The starting design is an antibody Fv set against a bacterial tRNA-specific adenosine deaminase. All structures and binding effects here come from a model, and experiments might show otherwise.

Target: MRASWDEYFMQIAEIVKTRSTCLRRQVGAVIVKDNRIITTGYNGAPSGLKHCTELGGCERERLGVPSGQRHELCRALHAEQNAIIQAAKLGISTDGGTIYITLQPCVICSKMLINAGIKRIVHKGEYPDELSQKILAEAEIEITVMPD

Starting design: VH: EVQLQESGPSLVKPSQTLSLTCSVTGDIVSRNIWSWIRKFPGNKLEYMGYIDNDGDTDYHPSLKSRISITRDTSKNQYYLQLNSVTTEDTATYYCASFSLEVWGAGTTVTVSS VL: DIVLTQSPATLSVTPGDSVSLSCRASQSVEILLHWYQQKSHESPRLLIKYAFLRASGIPSRFSGSGSGTDFTLSINSVETEDFGMYFCQQFFGGPFTFGGGTKLEIK

Predicted starting complex, target first:
């Protein structure tokens, strides 16, 4: 995909990010096939549950958990997860797709993207952690890091 | 600032081919994604298709069998060709950037005997 | 095709009135909906991007809201220059489609 399309879809992911109700970090994601958006996602609580803003705070912060630890205590799904799940809910295949994410994917999301059939990841933020890099390379997934 | 200007015939006979030119200034045609839109009598707008920065195209399914969008980088222009026109193709035709932030002035084409 | 239904078809108002224009999509377009103004003999002008972001140079009396299937363009204190056609347009699914328009006219 040419730089003009990457700029276009990343801008949309940045707009999607503004819908996130996460108090620590907002992330947006857009899945694209054939230059058409299939789904979007932002990090947030599962449908029908209260968001952290509605509960008056982040559970990890209440428990004093350091940044980057005990993610299972966070009620929010990641932007990538929500985008994949939305495609599943709508019955739309993500196979062969490109995902645009406003932050690097963690190792769990990287595994999910592989099994969703994603062939290219375009993201902002840091380069993925070492394990994510290894499994994404093994799956022959193209990674493009865009400057902030 | 980017500017777009349509040119071409104002009258085309049924069964002929409608050919329009969009001249681009303030940008390079191969660096962006460019669209054709038309507005029918009665204020109905239709997104006809685009040509991207690689020269690949995507068209409205109802037009796919008779539309062609092309470009000429040396002239900094892109083109609309619509084959086998009928009176139902009478419309004002616009070129525009993909985001539809920049529009040409529009050119009215009448399809009539 | 994703159908966008705009209502009302015509809205007659006096300058200074505040108005809301509706756009309803036949299926979710998330926030990928834009609003355009077209005055007589002019090209369409982008007003609102992504349901809620004003385009560059658009007065603050214009605002957009909504997501999914129901969207609203609001004009707070209509000015005489605001009369004309208003269209919504989705960029979520192919083909990209426009609504049928709302005509804002002087009472």
């Amino acid at each position: 995909m040419r730089a003009s399309w990457d700029e276009y879809f990343m801008q949309i992911a940045e707009i999607v990010k503004t819908r996130s109700t996460c108090l620590r970090r907002q992330v947006g994601a857009v899945i694209v096939k054939d230059n058409r958006i299939i789904t979007t996602g932002y990090n947030g609580a599962p449908s029908g549950l209260k968001h952290c803003t509605e509960l008056g705070g982040c559970e990890r912060e209440r428990l004093g958990v350091p940044s980057g630890q005990r993610h299972e205590l966070c009620r929010a799904l990641h932007a990538e997860q929500n985008a994949i799940i939305q495609a599943a809910k709508l019955g739309i295949s993500t196979d062969g797709g490109t995902i645009y994410i406003t932050l690097q994917p963690c190792v769990i999301c990287s595994k999910m993207l592989i099994n969703a059939g994603i062939k290219r990841i375009v993201h902002k933020g840091e380069y993925p952690d070492e394990l994510s890099q290894k499994i994404l390379a093994e799956a022959e997934i193209e990674i493009t890091v865009m400057p902030d | 600032e980017v500017q777009l200007q349509e040119s071409g015939p104002s009258l085309v006979k049924p069964s002929q081919t409608l050919s329009l030119t969009c001249s681009v200034t303030g940008d390079i045609v191969s660096r962006n994604i460019w669209s054709w839109i038309r507005k029918f009598p009665g204020n109905k707008l239709e997104y006809m298709g685009y040509i991207d920065n690689d020269g690949d195209t995507d068209y409205h399914p109802s037009l796919k069998s008779r539309i062609s969008i092309t470009r000429d980088t040396s002239k900094n222009q892109y083109y609309l060709q619509l084959n086998s026109v009928t009176t139902e193709d009478t419309a004002t035709y616009y070129c525009a950037s993909f985001s539809l932030e920049v529009w040409g002035a529009g050119t009215t084409v009448t399809v009539s005997s | 095709d994703i159908v966008l239904t705009q209502s009302p078809a015509t809205l007659s108002v006096t300058p200074g009135d505040s108005v809301s224009l509706s756009c309803r999509a036949s299926q979710s377009v998330e926030i990928l909906l834009h609003w355009y103004q077209q005055k007589s003999h002019e090209s369409p002008r982008l007003l609102i991007k992504y349901a809620f972001l004003r385009a560059s140079g658009i007065p603050s009396r214009f605002s957009g809201s909504g997501s999914g299937t129901d969207f609203t363009l609001s004009i707070n204190s209509v000015e005489t220059e605001d009369f004309g056609m208003y269209f919504c347009q989705q960029f979520f699914g192919g083909p990209f489609t426009f609504g049928g328009g709302t005509k804002l006219e002087i009472k």

Numbering runs sequentially along each chain. Heavy Ile33, Tyr50, Asp52 and Phe98 surround target Trp5, and heavy Asp58 forms a salt bridge with target Arg36. The light chain covers target helix residues Ile12, Ile15, Val16 and Arg19 and reaches a strand at Ile37 and Thr40. The baseline is always the best design so far.

Problem: Heavy Ile33 packs against target Trp5, light Glu30 hydrogen-bonds to Thr40, and light Phe52 rests on Ile15. Does heavy I33E with light E30G/F52W leave predicted affinity intact?

Solution: No, it drops sharply, and the model finds no reliable pose. A charge beside Trp5's ring may be costly, but any of the three substitutions could be responsible.

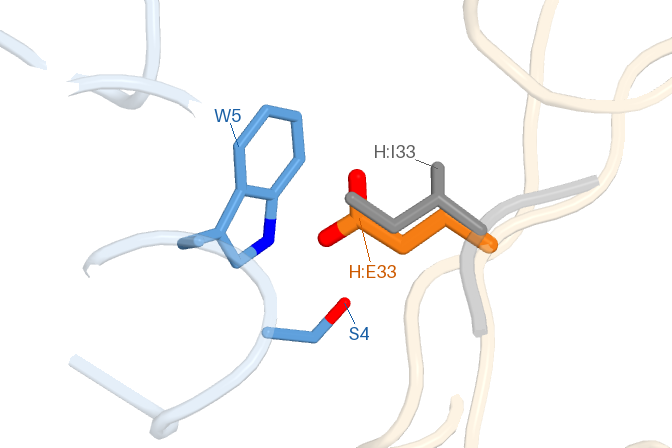
Heavy I33E overlaid on the earlier pose near target Ser4 and Trp5, with the old side chain gray, the new one orange and target residues blue. The close-ups each come from a single predicted structure, whose polar contacts are dashed; the description keeps to bonds found in a majority of the models.

Problem: Light Phe96 only grazes target Arg36. Is F96E an improvement in modelled binding?

Solution: Yes, and it becomes the baseline. Glu96 makes no stable contact in this model, though a negative charge near an arginine plausibly helps.

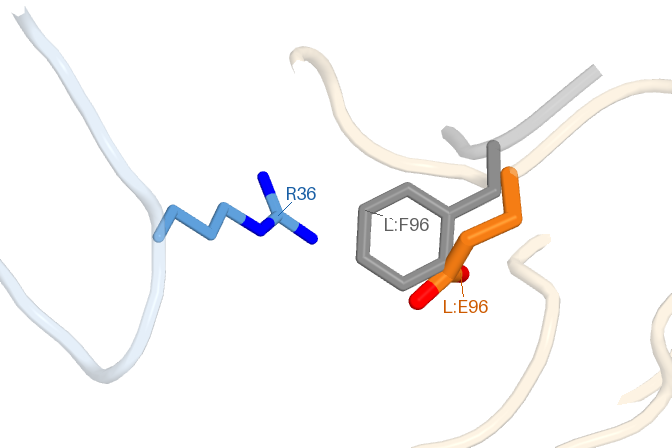
Light F96E beside target Arg36.

Problem: Heavy Arg31 brushes target Ser4. Does R31K strengthen predicted binding?

Solution: No, it stays about the same, and the baseline stands. Lysine keeps the charge and the glancing contact. Elsewhere, light Phe92 gains packing on target Ile38 and Thr39, while heavy Asp54 loses a hydrogen bond to Met1.

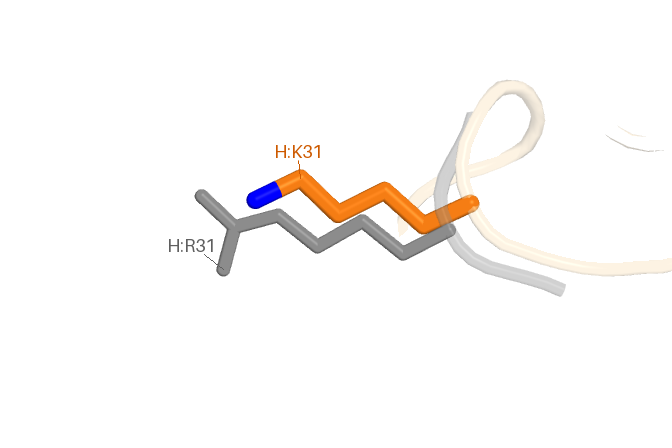
Heavy R31K, with no target residue close enough to draw.

Problem: Heavy Tyr50 packs on target Trp5, light Ile31 on Arg19, and light Leu32 on Ile37. Can heavy Y50F with light I31V/L32P out-bind the baseline in the model?

Solution: No, it falls far short, with no dependable pose. Proline may distort CDR-L1, though the lost hydroxyl and the shorter valine could also matter.

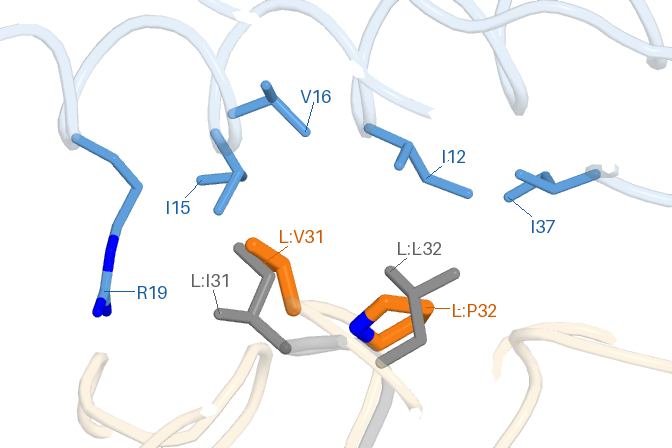
Light I31V/L32P near target Ile12, Ile15, Val16, Arg19 and Ile37.

Problem: Heavy Ile33 lies against target Ser4 and Trp5, while light Phe91 skims Tyr8 and Ile12. Does heavy I33L with light F91W preserve computed affinity?

Solution: No, it falls steeply, and the candidate cannot be placed with confidence. Tryptophan may crowd the helix, or leucine may fit poorly against Trp5.

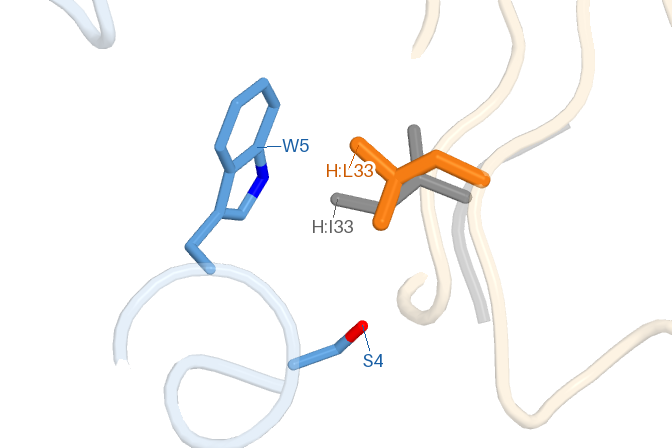
Heavy I33L beside target Ser4 and Trp5.

Problem: Take the same two residues, heavy Ile33 on target Ser4 and Trp5 and light Phe91 at the edge of Tyr8 and Ile12. Is heavy I33F with light F91E a predicted improvement?

Solution: Yes, and both substitutions carry forward. Phe33 covers target Ala3, Ser4 and Trp5, and Glu91 hydrogen-bonds to Tyr8. Heavy Arg31 and Asn53 gain hydrogen bonds along target Arg2 and Ala3 as bonds to Met1 disappear. Broader packing and a polar partner for tyrosine could both contribute.

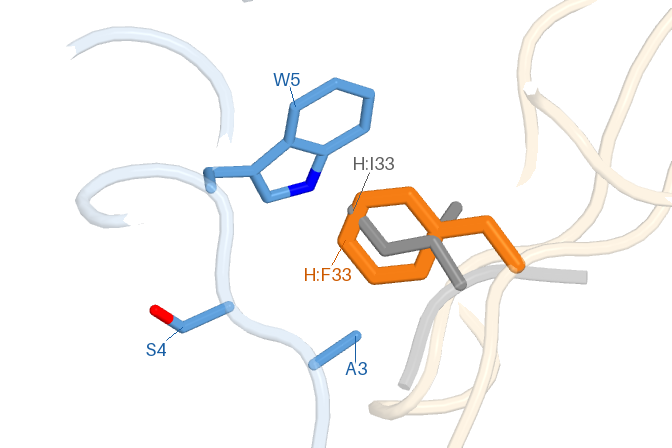
Heavy I33F with target Ala3, Ser4 and Trp5.

Problem: Heavy Asn53 hydrogen-bonds to target Arg2 and the backbone of Ala3. Does N53Q strengthen modelled binding?

Solution: No, binding is about level, so the baseline is kept. The longer amide trades those bonds for packing on Ser4, suggesting that they are replaceable.

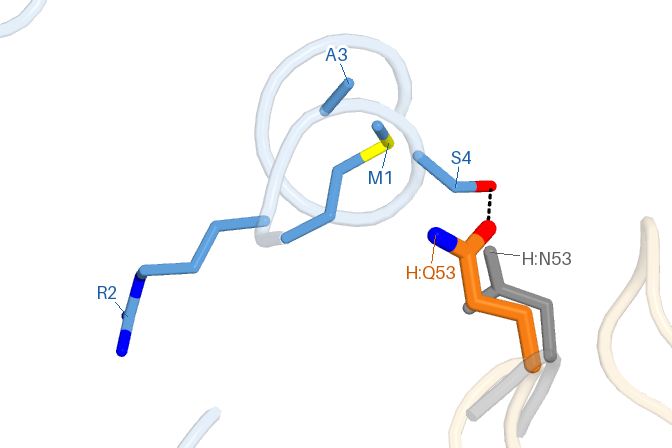
Heavy N53Q near target Met1, Arg2, Ala3 and Ser4.

Problem: Heavy Asn53 still bonds to target Arg2 and Ala3, while heavy Ser99 and Leu100 have no lasting target contact. Can heavy N53Q/S99V/L100F out-bind the baseline in prediction?

Solution: Yes, it can, and this is the new baseline. Gln53 packs on target Arg2 and Ala3, Val99 grazes Tyr8, and Phe100 makes no consistent contact. Heavy Phe33 now reaches Tyr8 too. Since N53Q alone ties, the CDR-H3 pair probably matters, perhaps by shaping the loop.

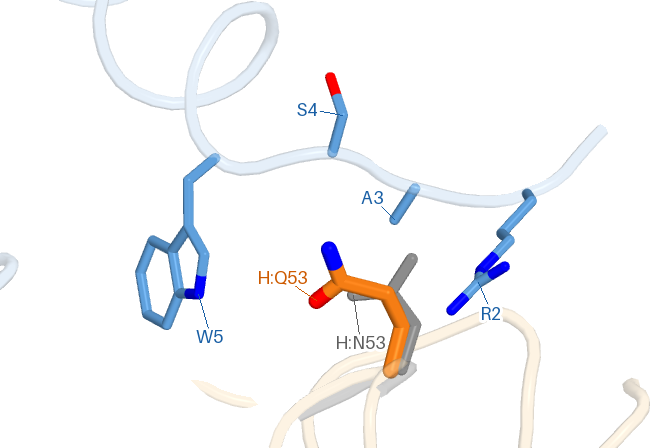
Heavy N53Q with target Arg2, Ala3, Ser4 and Trp5.

Problem: Heavy Asp52 hydrogen-bonds to target Trp5, light Phe52 packs on Ile15 and Arg19, and light Gly93 pairs backbone to backbone with Ile37. Does heavy D52Y with light F52R/G93I leave predicted affinity intact?

Solution: No, it plunges, and no credible pose emerges. Each substitution is suspect: tyrosine removes Trp5's carboxylate partner, arginine brings positive charge toward Arg19, and isoleucine adds bulk against the strand.

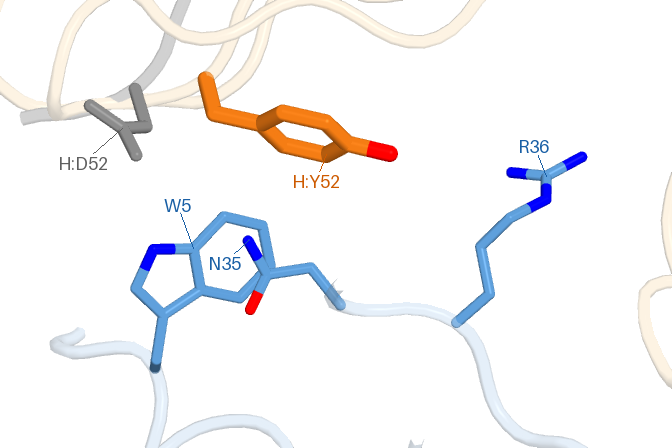
Heavy D52Y near target Trp5, Asn35 and Arg36.

Problem: Heavy Phe33 spans target Ala3, Ser4, Trp5 and Tyr8, light Leu32 packs on Ile37, and light Glu91 bonds to Tyr8. Is heavy F33I with light L32F/E91N an improvement in computed binding?

Solution: No, it is a long step backward. Ile33 keeps only Trp5, and Asn91 hardly reaches Tyr8. Phe32 spreads over target Ile12, Ile37 and Thr40, but light Ile31 loses Val16. The thinner contacts around Tyr8 are a likely cost, although no substitution is isolated.

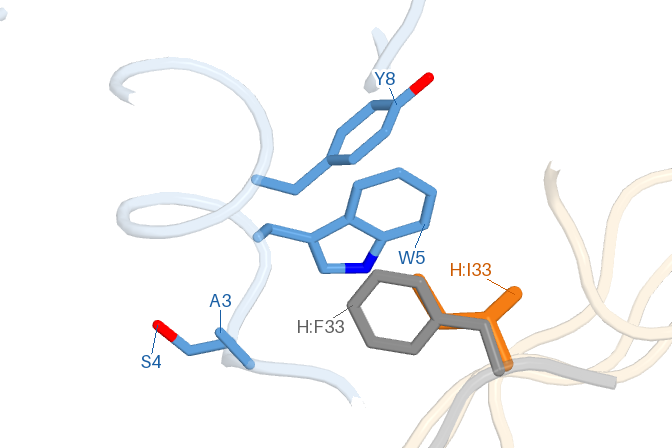
Heavy F33I with target Ala3, Ser4, Trp5 and Tyr8.

Problem: Light Tyr50 rests on target Ile12 and Ile15. Does Y50W strengthen predicted binding?

Solution: No, binding gets weaker. Tryptophan keeps both contacts and adds Gln11, while light Leu53 loses Ile15 and light Ile31 gains it. The larger ring may disturb its neighbours' fit, so touching more residues need not help.

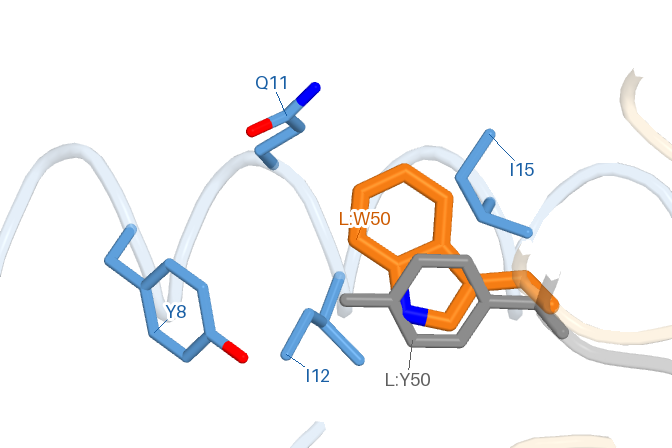
Light Y50W near target Tyr8, Gln11, Ile12 and Ile15.

Problem: Heavy Ser30 grazes target Arg2, heavy Phe33 covers Ala3 through Trp5 and Tyr8, and light Gly94 brushes Arg36. Can heavy S30G/F33Y with light G94L out-bind the baseline in the model?

Solution: No, it falls well short and has no trustworthy pose. A hydroxyl at heavy 33 may be hard to bury, or leucine may strain CDR-L3; the effects cannot be separated.

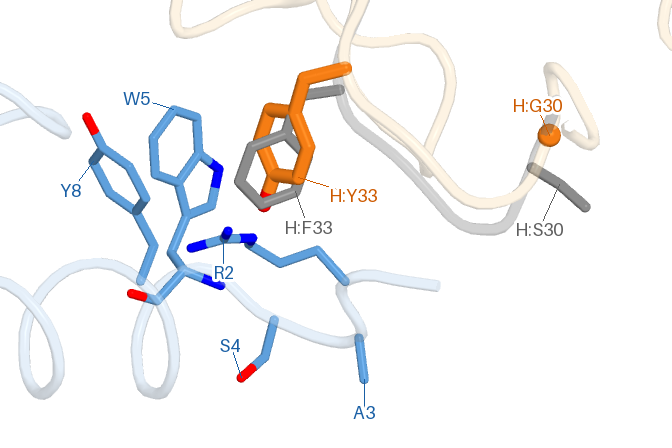
Heavy S30G/F33Y near target Arg2, Ala3, Ser4, Trp5 and Tyr8.

Problem: Light Glu91 hydrogen-bonds to target Tyr8. Does E91F preserve modelled affinity?

Solution: No, affinity drops. The restored phenylalanine only skims Tyr8 and Ile12, and heavy Phe33 loses Tyr8 as well. This single substitution shows that glutamate contributes in its own right, probably by accepting a hydrogen bond from the tyrosine hydroxyl.

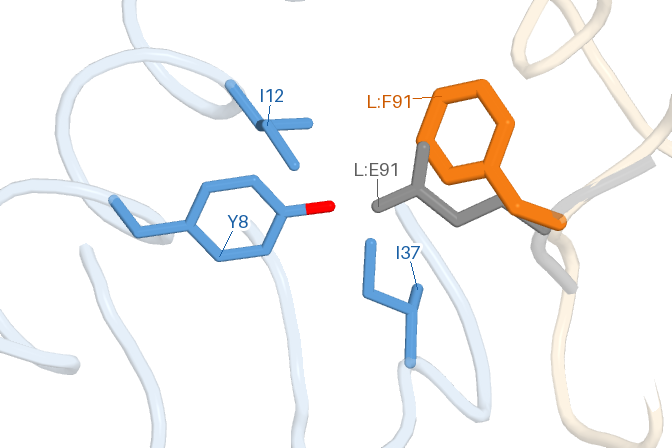
Light E91F with target Tyr8, Ile12 and Ile37.

Problem: Heavy Asp58 forms a salt bridge with target Arg36, and light Gly93 bonds to the backbone of Ile37. Is heavy D58G with light G93A a predicted improvement?

Solution: No, it is a large step backward. Both interactions vanish, leaving Ala93 just grazing Arg36, and heavy Phe33 loses target Ala3 and Tyr8. Giving up two neighbouring anchors on the strand probably loosens the wider interface, though their shares are unknown.

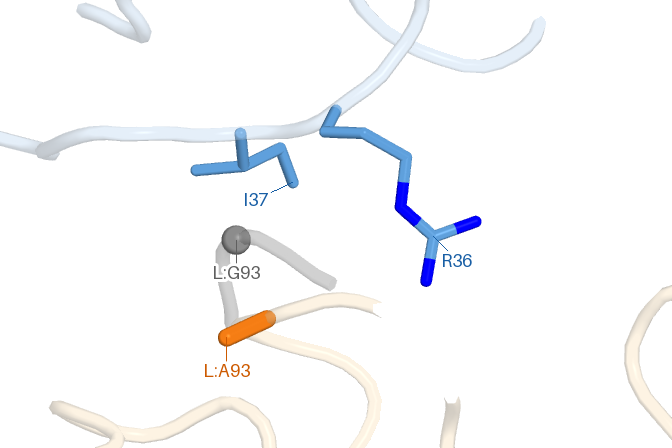
Light G93A beside target Arg36 and Ile37.

Problem: Heavy Phe98 packs on target Trp5 and Tyr8, and light Phe92 on Ile38, Thr39 and Ile92. Does heavy F98M with light F92L strengthen computed binding?

Solution: No, it stays about the same, and the baseline holds. Met98 keeps Tyr8 and makes a backbone hydrogen bond to Arg2, while Leu92 packs on Ile37 and Ile38. Nonaromatic hydrophobic side chains seem adequate here, at least as a pair.

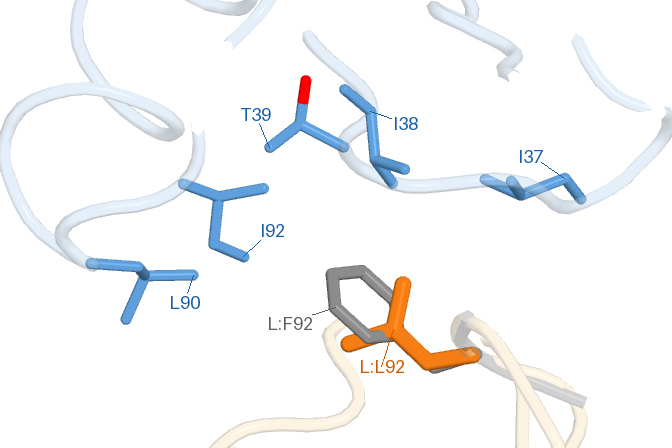
Light F92L near target Ile37, Ile38, Thr39, Leu90 and Ile92.

The best design overall carries heavy I33F/N53Q/S99V/L100F and light F91E/F96E. It is predicted to bind far better than the start, with a confidently modelled interface.

Final design: VH: EVQLQESGPSLVKPSQTLSLTCSVTGDIVSRNFWSWIRKFPGNKLEYMGYIDQDGDTDYHPSLKSRISITRDTSKNQYYLQLNSVTTEDTATYYCASFVFEVWGAGTTVTVSS VL: DIVLTQSPATLSVTPGDSVSLSCRASQSVEILLHWYQQKSHESPRLLIKYAFLRASGIPSRFSGSGSGTDFTLSINSVETEDFGMYFCQQEFGGPETFGGGTKLEIK

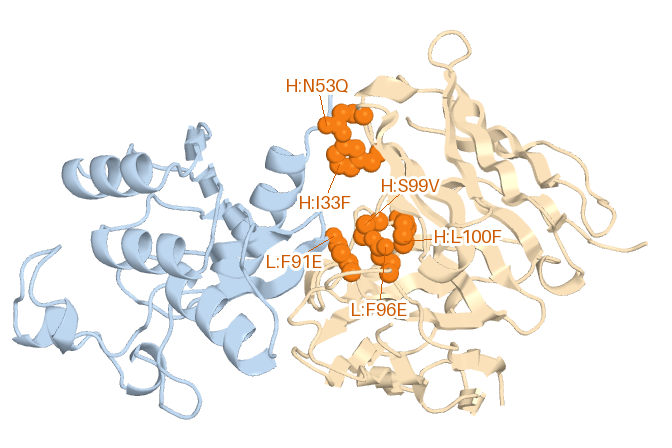
The final complex, with the target pale blue, the binder pale orange and side chains that differ from the start as orange spheres.

What does this target want? Around target Trp5 and Tyr8, the predictions favor hydrophobic packing with well-placed polar partners: phenylalanine at heavy 33, with heavy Tyr50 and Phe98 alongside, heavy Asp52 bonding to Trp5, and light Glu91 bonding to Tyr8. The hydrophobic pair at heavy 99 and 100 may help indirectly.

They also favor acidic side chains near the target's arginines. In the final model, heavy Asp58 and light Glu96 both form salt bridges with Arg36, and heavy Asp54 pairs with Arg2. Light Gly93 lies against the backbone of target Ile37, while light Ile31, Tyr50, Phe52 and Leu53 cover the helix from Ile12 to Arg19.

Heavy 31 and 53 tolerate conservative changes, as do heavy 98 and light 92 together. The clearest things to avoid are tryptophan at light 50 and phenylalanine at light 91, each predicted to weaken binding on its own. Side chains on light Gly93 or Gly94, proline at light 32, and loss of heavy Asp52 or Asp58 also deserve caution, though they fare badly only as parts of combined substitutions.